# Designing a minibinder for a Bacteroidales flavodoxin

The starting design is an 84-residue minibinder that rests against a Bacteroidales flavodoxin through its second and fourth helices and an acidic loop.

Target: MKKIGIFYGSTTGTTLEVAQEIAKCLDVKPEDVHDVASVSPSSVAGYDMVILGASTWGAGDLQEDMATFIDGLQALDLENKEVAIFGCGDESMSDTFCNSVGEIYHRLHDTHAMFIAPFNNDGYNYQHSDSNVHGLIVGLCIDNVNHPEMTSDRVKKWCDVIKEEIV

Starting binder: MSLLEEFENAGSREEKRKVVRKMFKYLLNNIPPDDDDDDDSFSSDLSDEEFLEDASELAEAISKGESYKELLGKYASLYYYLYR

Computed backbone of the complex, before any changes:
């Protein structure tokens, strides 16, 4: 059985709410849901799979606590760890929707982490997202600002993808 | 065993779908770091027959060492078929 840790960077609490829904769907205990502002990047060592999530701010910027956490993770060798990514955004910021998802993927690419669980953005309306890597959206994008009614179903379905892809 | 051999040996639709999941896990994690002017995203509704044909083509392309960036762009619809 793989041990899962959820690590989130949240400024206004929206990303925490999504992290808690994911934890519920995957039966992840509260002690394994971490605010990245309160733990060190080395904390990932205790998990077989890590779920990373952050909001997108400003002109597409990664939430600052997660950006600091990722700086620490980039220096690690994450071989043998599966990584799934989620992010929160606002489709009316249409050129940078959930860019945090793409940024996390790209910044951790050289760590040898095994990324899993691409997902769709069906139902959202935006012009560009860095989460789309060559036609594949590399994680879960959530817009609680404009589409709060879509969130629970999307999280549930994404967790089903994770369950299929965990080896 | 190669992904092509796994796909060909899979005896059921569910087993073939599992191999396609492995293909995308492989592609997603072996993209060269050079990122560029990407744009090749497209989505199409696949029939069950088109899924199997495209999955076989993808498995062959991977075995030949074709560009993973181009394969993701060309075959992304296979991934979304798995979870539709």
């Amino acid at each position: 059985m793989k041990k899962i840790g959820i690590f989130y960077g949240s400024t206004t609490g929206t990303t925490l709410e999504v992290a808690q829904e994911i934890a519920k769907c995957l039966d992840v205990k509260p002690e394994d849901v971490h605010d990245v502002a309160s733990v060190s990047p080395s904390s990932v060592a205790g998990y077989d799979m890590v779920i990373l999530g952050a909001s997108t701010w400003g002109a597409g910027d990664l939430q600052e606590d997660m950006a600091t956490f990722i700086d620490g993770l980039q220096a690690l060798d994450l071989e043998n760890k599966e990584v799934a990514i989620f992010g929160c955004g606002d489709e009316s910021m249409s050129d940078t929707f959930c860019n945090s998802v793409g940024e996390i993927y790209h910044r951790l690419h050289d760590t040898h982490a095994m990324f899993i669980a691409p997902f769709n953005n069906d139902g959202y309306n935006y012009q560009h997202s860095d989460s789309n890597v060559h036609g594949l959206i590399v994680g879960l994008c959530i817009d609680n600002v404009n589409h709060p009614e879509m969130t629970s179903d999307r999280v549930k379905k994404w967790c089903d993808v994770i369950k299929e892809e965990i080896v | 065993m190669s992904l092509l051999e796994e796909f060909e040996n899979a005896g059921s639709r569910e087993e073939k779908r599992k191999v396609v999941r492995k293909m995308f896990k492989y592609l997603l994690n072996n993209i060269p770091p050079d990122d560029d002017d990407d744009d090749d995203s497209f989505s199409s509704d696949l029939s069950d027959e088109e899924f199997l044909e495209d999955a076989s083509e993808l498995a062959e392309a991977i075995s030949k060492g074709e560009s993973y960036k181009e394969l993701l762009g060309k075959y992304a619809s296979l991934y979304y078929y798995l979870y539709r």

Helix 2 lies across the target's Met114 to Pro118 and reaches Glu82 and Glu164. Helix 4 covers target residues Pro118 to Asn120 and His134 to Ile137, and the loop also meets His134. All structures and outcomes here are model predictions, untested by experiment. Mutations are made in the binder, and each round is compared with the reference, the best design so far.

## Round 1: D37S and D40L

Neither loop aspartate has a steady target contact. With both replaced, the design ranks better and becomes the reference. Ser37 hydrogen-bonds to the target's His128, and Leu40 packs against Gly135. Either contact, or reduced charge repulsion within the loop, could be responsible.

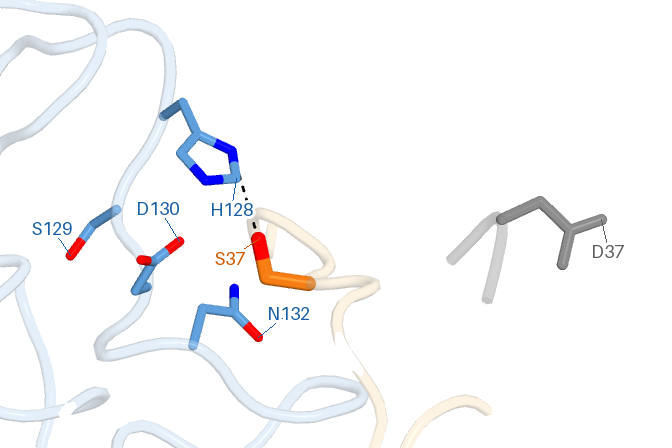
D37S near target His128 and Asp130, with the old binder overlaid on the new pose: old side chain gray, new one orange, target residues blue. Dashes in these pictures mark polar contacts in a single prediction; some don't hold up in repeat predictions, and the text doesn't count them.

## Round 2: N29D and Y79E

Asn29 sits against the target's Met114 and Phe115, while Tyr79 covers Pro118, Phe119 and Leu136. Both also hydrogen-bond to target backbone. Predicted binding is far weaker, and the reference stays. The variant has no reliable pose, plausibly because burying carboxylates on this largely nonpolar surface is costly.

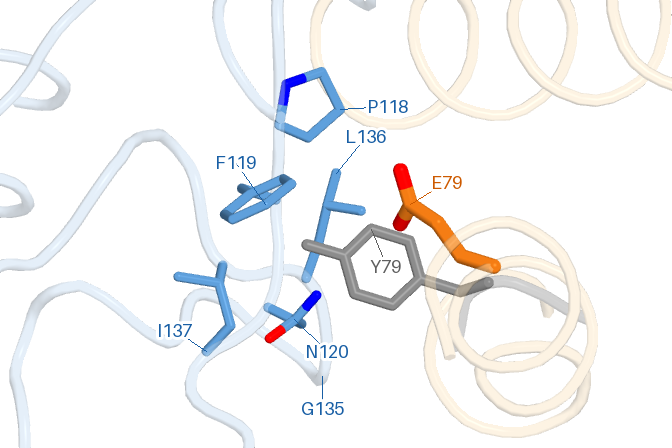
Y79E, overlaid on the earlier pose, near target Pro118, Phe119 and Leu136.

## Round 3: Y83L

Tyr83, in helix 4, touches the target's Pro118, Phe119 and Val161, and its backbone bonds to Asn120. Leucine ranks better and is carried forward. It packs on Phe119 and Asn120, while the binder's Asp38 and Asp39 gain hydrogen bonds to His134 and His128, respectively. The smaller side chain may let the binder settle more comfortably.

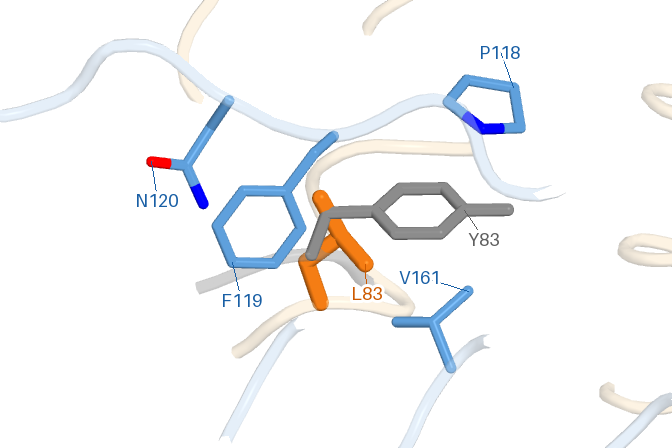
Y83L beside target Phe119, Asn120 and Val161.

## Round 4: D39H

Asp39 hydrogen-bonds to the target's His128. Histidine here ranks worse and is dropped. It turns toward Asn132, His134 and Gly135, and neighboring loop residues lose contacts, suggesting that the aspartate helps position the loop.

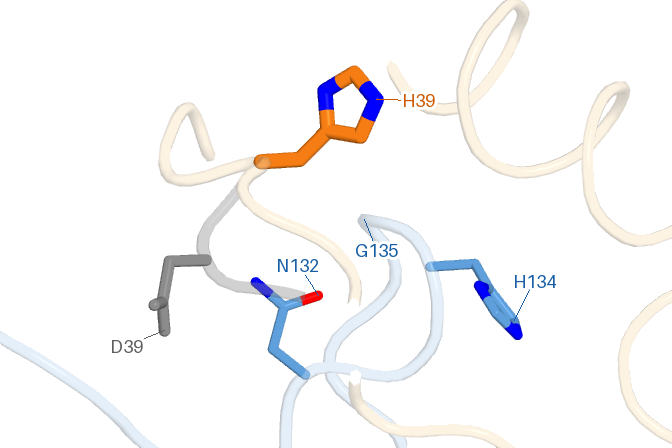
D39H near target Asn132, His134 and Gly135, with the old binder overlaid on the new pose.

## Round 5: P33A, F42Y and Y79A

Pro33 rests on the target's His109, Phe42 on Gly135, and Tyr79 on Pro118 and Leu136. The variant ranks far worse and is discarded. Tyr42 keeps its contact, but both alanines only graze the target, and the binder's Tyr80 loses hydrogen bonds to the Phe119 and Ile137 backbone. Lost packing is a likely cause.

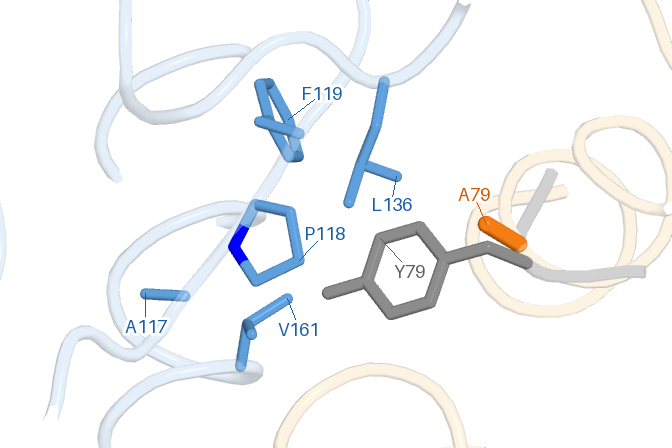
Y79A near target Pro118, Phe119 and Leu136.

## Round 6: S37D, D38E and L40E

In the current reference, Ser37 bonds to the target's Asp130, Asp38 to Asn132 and His134, and Leu40 to Asn132 through its backbone. Predicted binding weakens, so none of these mutations is kept. All three positions lose steady contact. Extra negative charge near target Asp130 may push the loop away.

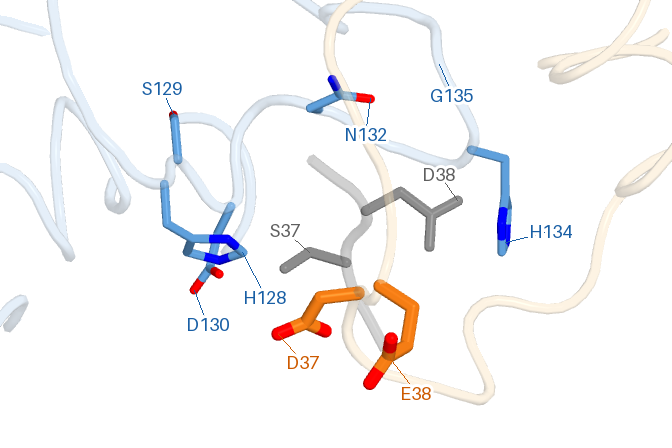
D38E and S37D near target Asp130, Asn132 and His134.

## Round 7: L72I

Leu72 packs on the target's His134 and Leu136. Isoleucine ranks about the same, and leucine stays. Ile72 touches only His134, but the binder's Tyr80 now reaches Leu136, perhaps compensating.

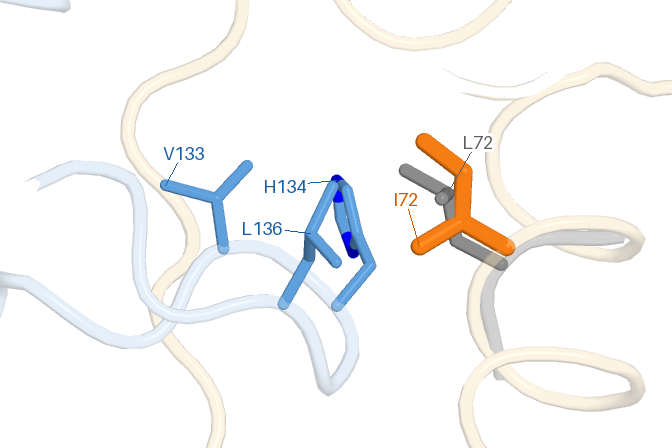
L72I beside target His134 and Leu136.

## Round 8: D38F and D39S

These aspartates hydrogen-bond to the target's His134 and His128, respectively. Replacing both makes predicted binding far weaker, and the reference holds. Phe38 still packs on His134 but cannot hydrogen-bond through its side chain, and Ser39 leaves His128. The pose shifts, breaking the salt bridge from binder Lys25 to Glu165. The loop's polar anchors probably help hold the whole binder in place.

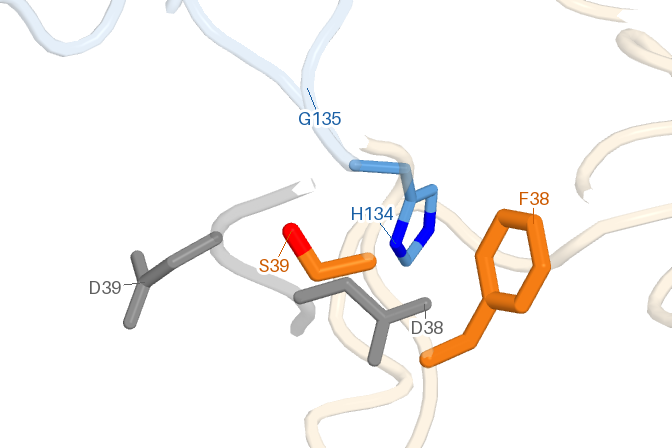
D38F and D39S near target His134 and Gly135, with the old binder overlaid on the new pose.

## Round 9: D38Q and G73S

Asp38 and Gly73 both bond to the target's His134, the glycine through its backbone. The ranking is essentially unchanged, and neither mutation is adopted. Gln38 keeps hydrogen bonds to Asn132 and His134, and Ser73 keeps the backbone bond. Hydrogen bonding may matter more than charge at position 38.

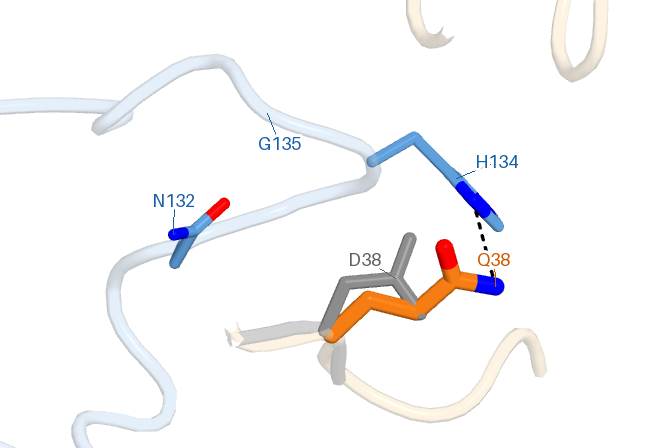
D38Q beside target Asn132 and His134.

## Round 10: S43D, Y81H and L83Y

Ser43 and Tyr81 have no steady target contacts, while Leu83 packs on Phe119 and Asn120. This combination ranks far worse and is set aside. Asp43 and His81 remain unengaged, Tyr83 trades Asn120 for Val161, and the binder's Tyr80 loses its bond to Phe119. Round 3 suggests that the tyrosine at 83 explains part of the decline.

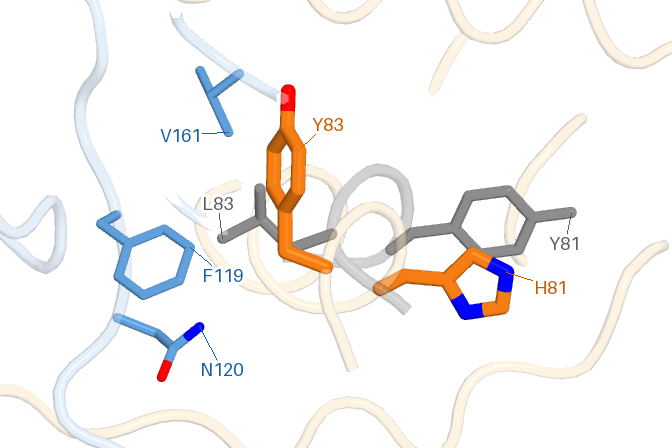
L83Y and Y81H, with target Phe119, Asn120 and Val161.

## Round 11: L28I

Leu28 nestles among the target's Tyr105, Phe115, Ile116, Pro118, Leu136 and Val138. Predicted binding hardly changes, and the reference keeps leucine. Ile28 packs less widely but retains Phe115, Pro118, Leu136 and the backbone bond to Tyr105, which apparently suffices.

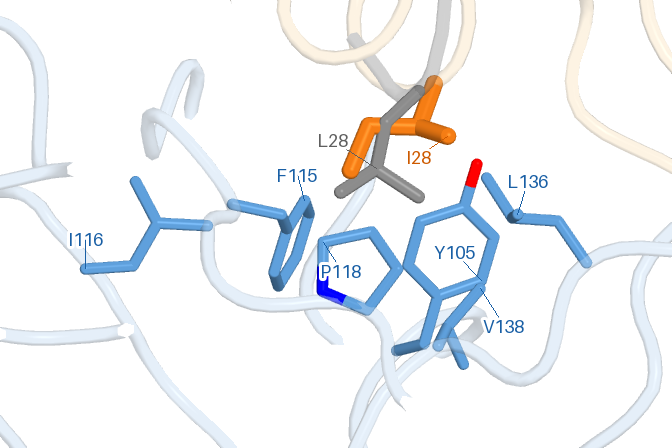
L28I among target Tyr105, Phe115, Pro118 and Leu136.

## Round 12: F24W and L83H

Phe24 touches the target's Leu136, and Leu83 touches Phe119 and Asn120. The pair ranks far worse and is not retained. Trp24 keeps its contact, while His83, like tyrosine, leaves Asn120 for Val161. The binder also loses its Lys25 salt bridge to Glu165 and its Tyr80 bond to Phe119. A ring at 83 may fit poorly, though the bulkier tryptophan could contribute.

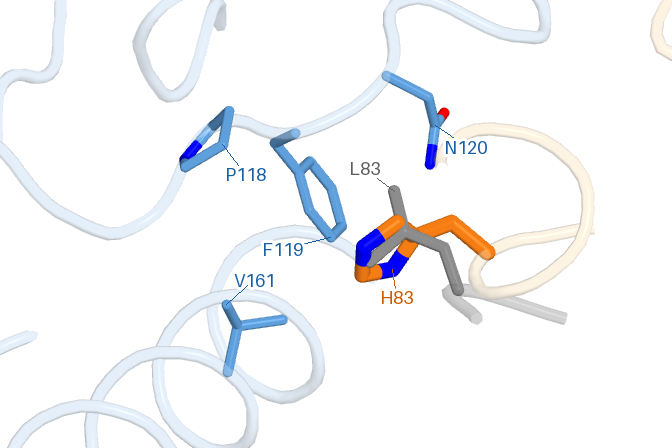
L83H near target Phe119, Asn120 and Val161.

## Round 13: R21M, F24M and I31V

Arg21 forms a salt bridge with the target's Glu164, Phe24 packs on Leu136, and the Ile31 backbone bonds to His109. The result is weaker predicted binding, leaving the reference in place. Val31 preserves its bond, but Met21 only brushes Glu164, Met24 disengages, and the binder's Lys25 loses its salt bridge to Glu82. Lost charge pairing and packing probably both count.

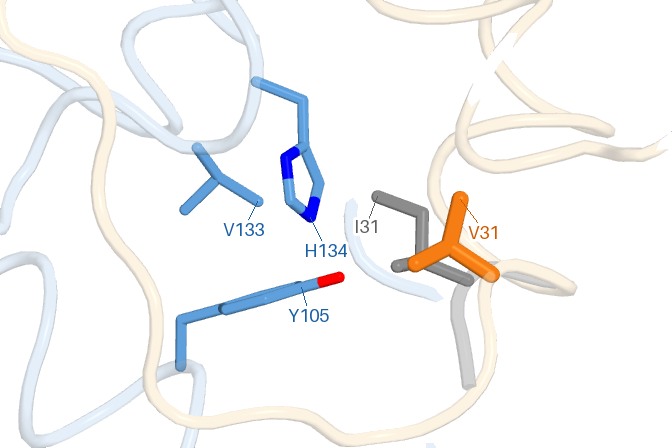
I31V near target Tyr105, Val133 and His134.

## Round 14: S2T, I31V and G73S

Ser2 has no steady target contact, while Ile31 and Gly73 bond through their backbones to the target's His109 and His134. Together the mutations rank better, and all enter the reference. The contacts stay the same, so they do not explain the gain.

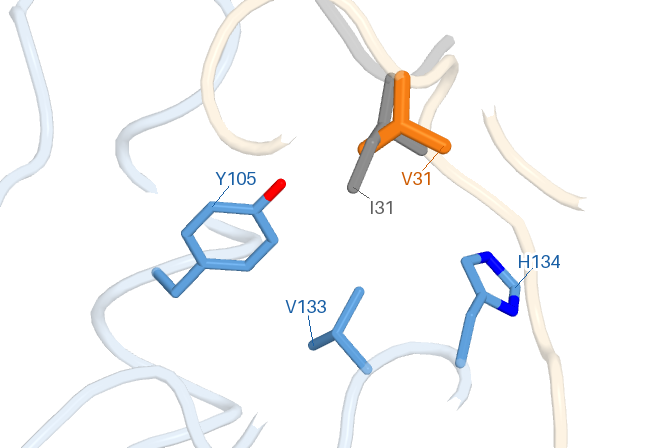
I31V with target Tyr105, Val133 and His134.

## Round 15: V31F, L72P and Y80F

Val31 bonds to the target's His109, Leu72 packs on His134 and Leu136, and Tyr80 bonds to the backbone of Phe119, Gly135 and Ile137. Predicted binding becomes far weaker, and the reference stands. Phe31 leaves His109 for Val133, His134 and Leu136, Pro72 loses Leu136, and Phe80 merely skims Asn120. The missing tyrosine hydroxyl, a proline straining helix 4 and crowding at 31 are all plausible causes.

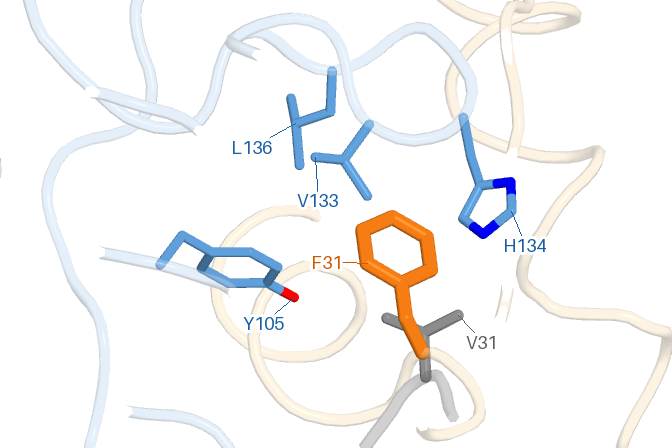
V31F near target Val133, His134 and Leu136.

## The final design

The best design comes from round 14 and carries S2T, I31V, D37S, D40L, G73S and Y83L. It ranks far better than the start, with a confidently predicted interface.

Final binder: MTLLEEFENAGSREEKRKVVRKMFKYLLNNVPPDDDSDDLSFSSDLSDEEFLEDASELAEAISKGESYKELLSKYASLYYYLLR

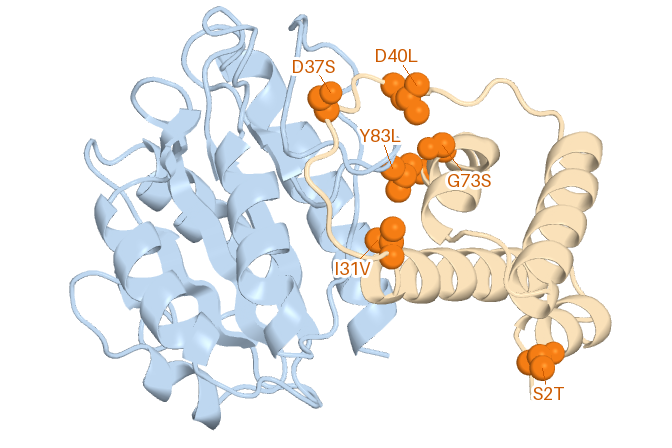
The final complex, with the target pale blue, the binder pale orange and mutated side chains as orange spheres.

## What this target wants

The predictions favor nonpolar cover for the target's Phe115, Pro118, Phe119 and Leu136: leucine or isoleucine at binder positions 28 and 72, phenylalanine at 24, and leucine rather than a ring at 83. They also favor keeping Asn29, Tyr79 and Tyr80, which combine packing with hydrogen bonds to target backbone.

Around this core, Arg21 and Lys25 complement the target's glutamates. In the binder's loop, the favored pattern is aspartate or glutamine at 38 for His134, aspartate at 39 for His128, and uncharged residues at 37 and 40.

The predictions discourage acids at 29 and 79, alanine at 79, proline at 72 and phenylalanine at 31 or 38. These warnings come from combined mutations, so each one individually remains an inference.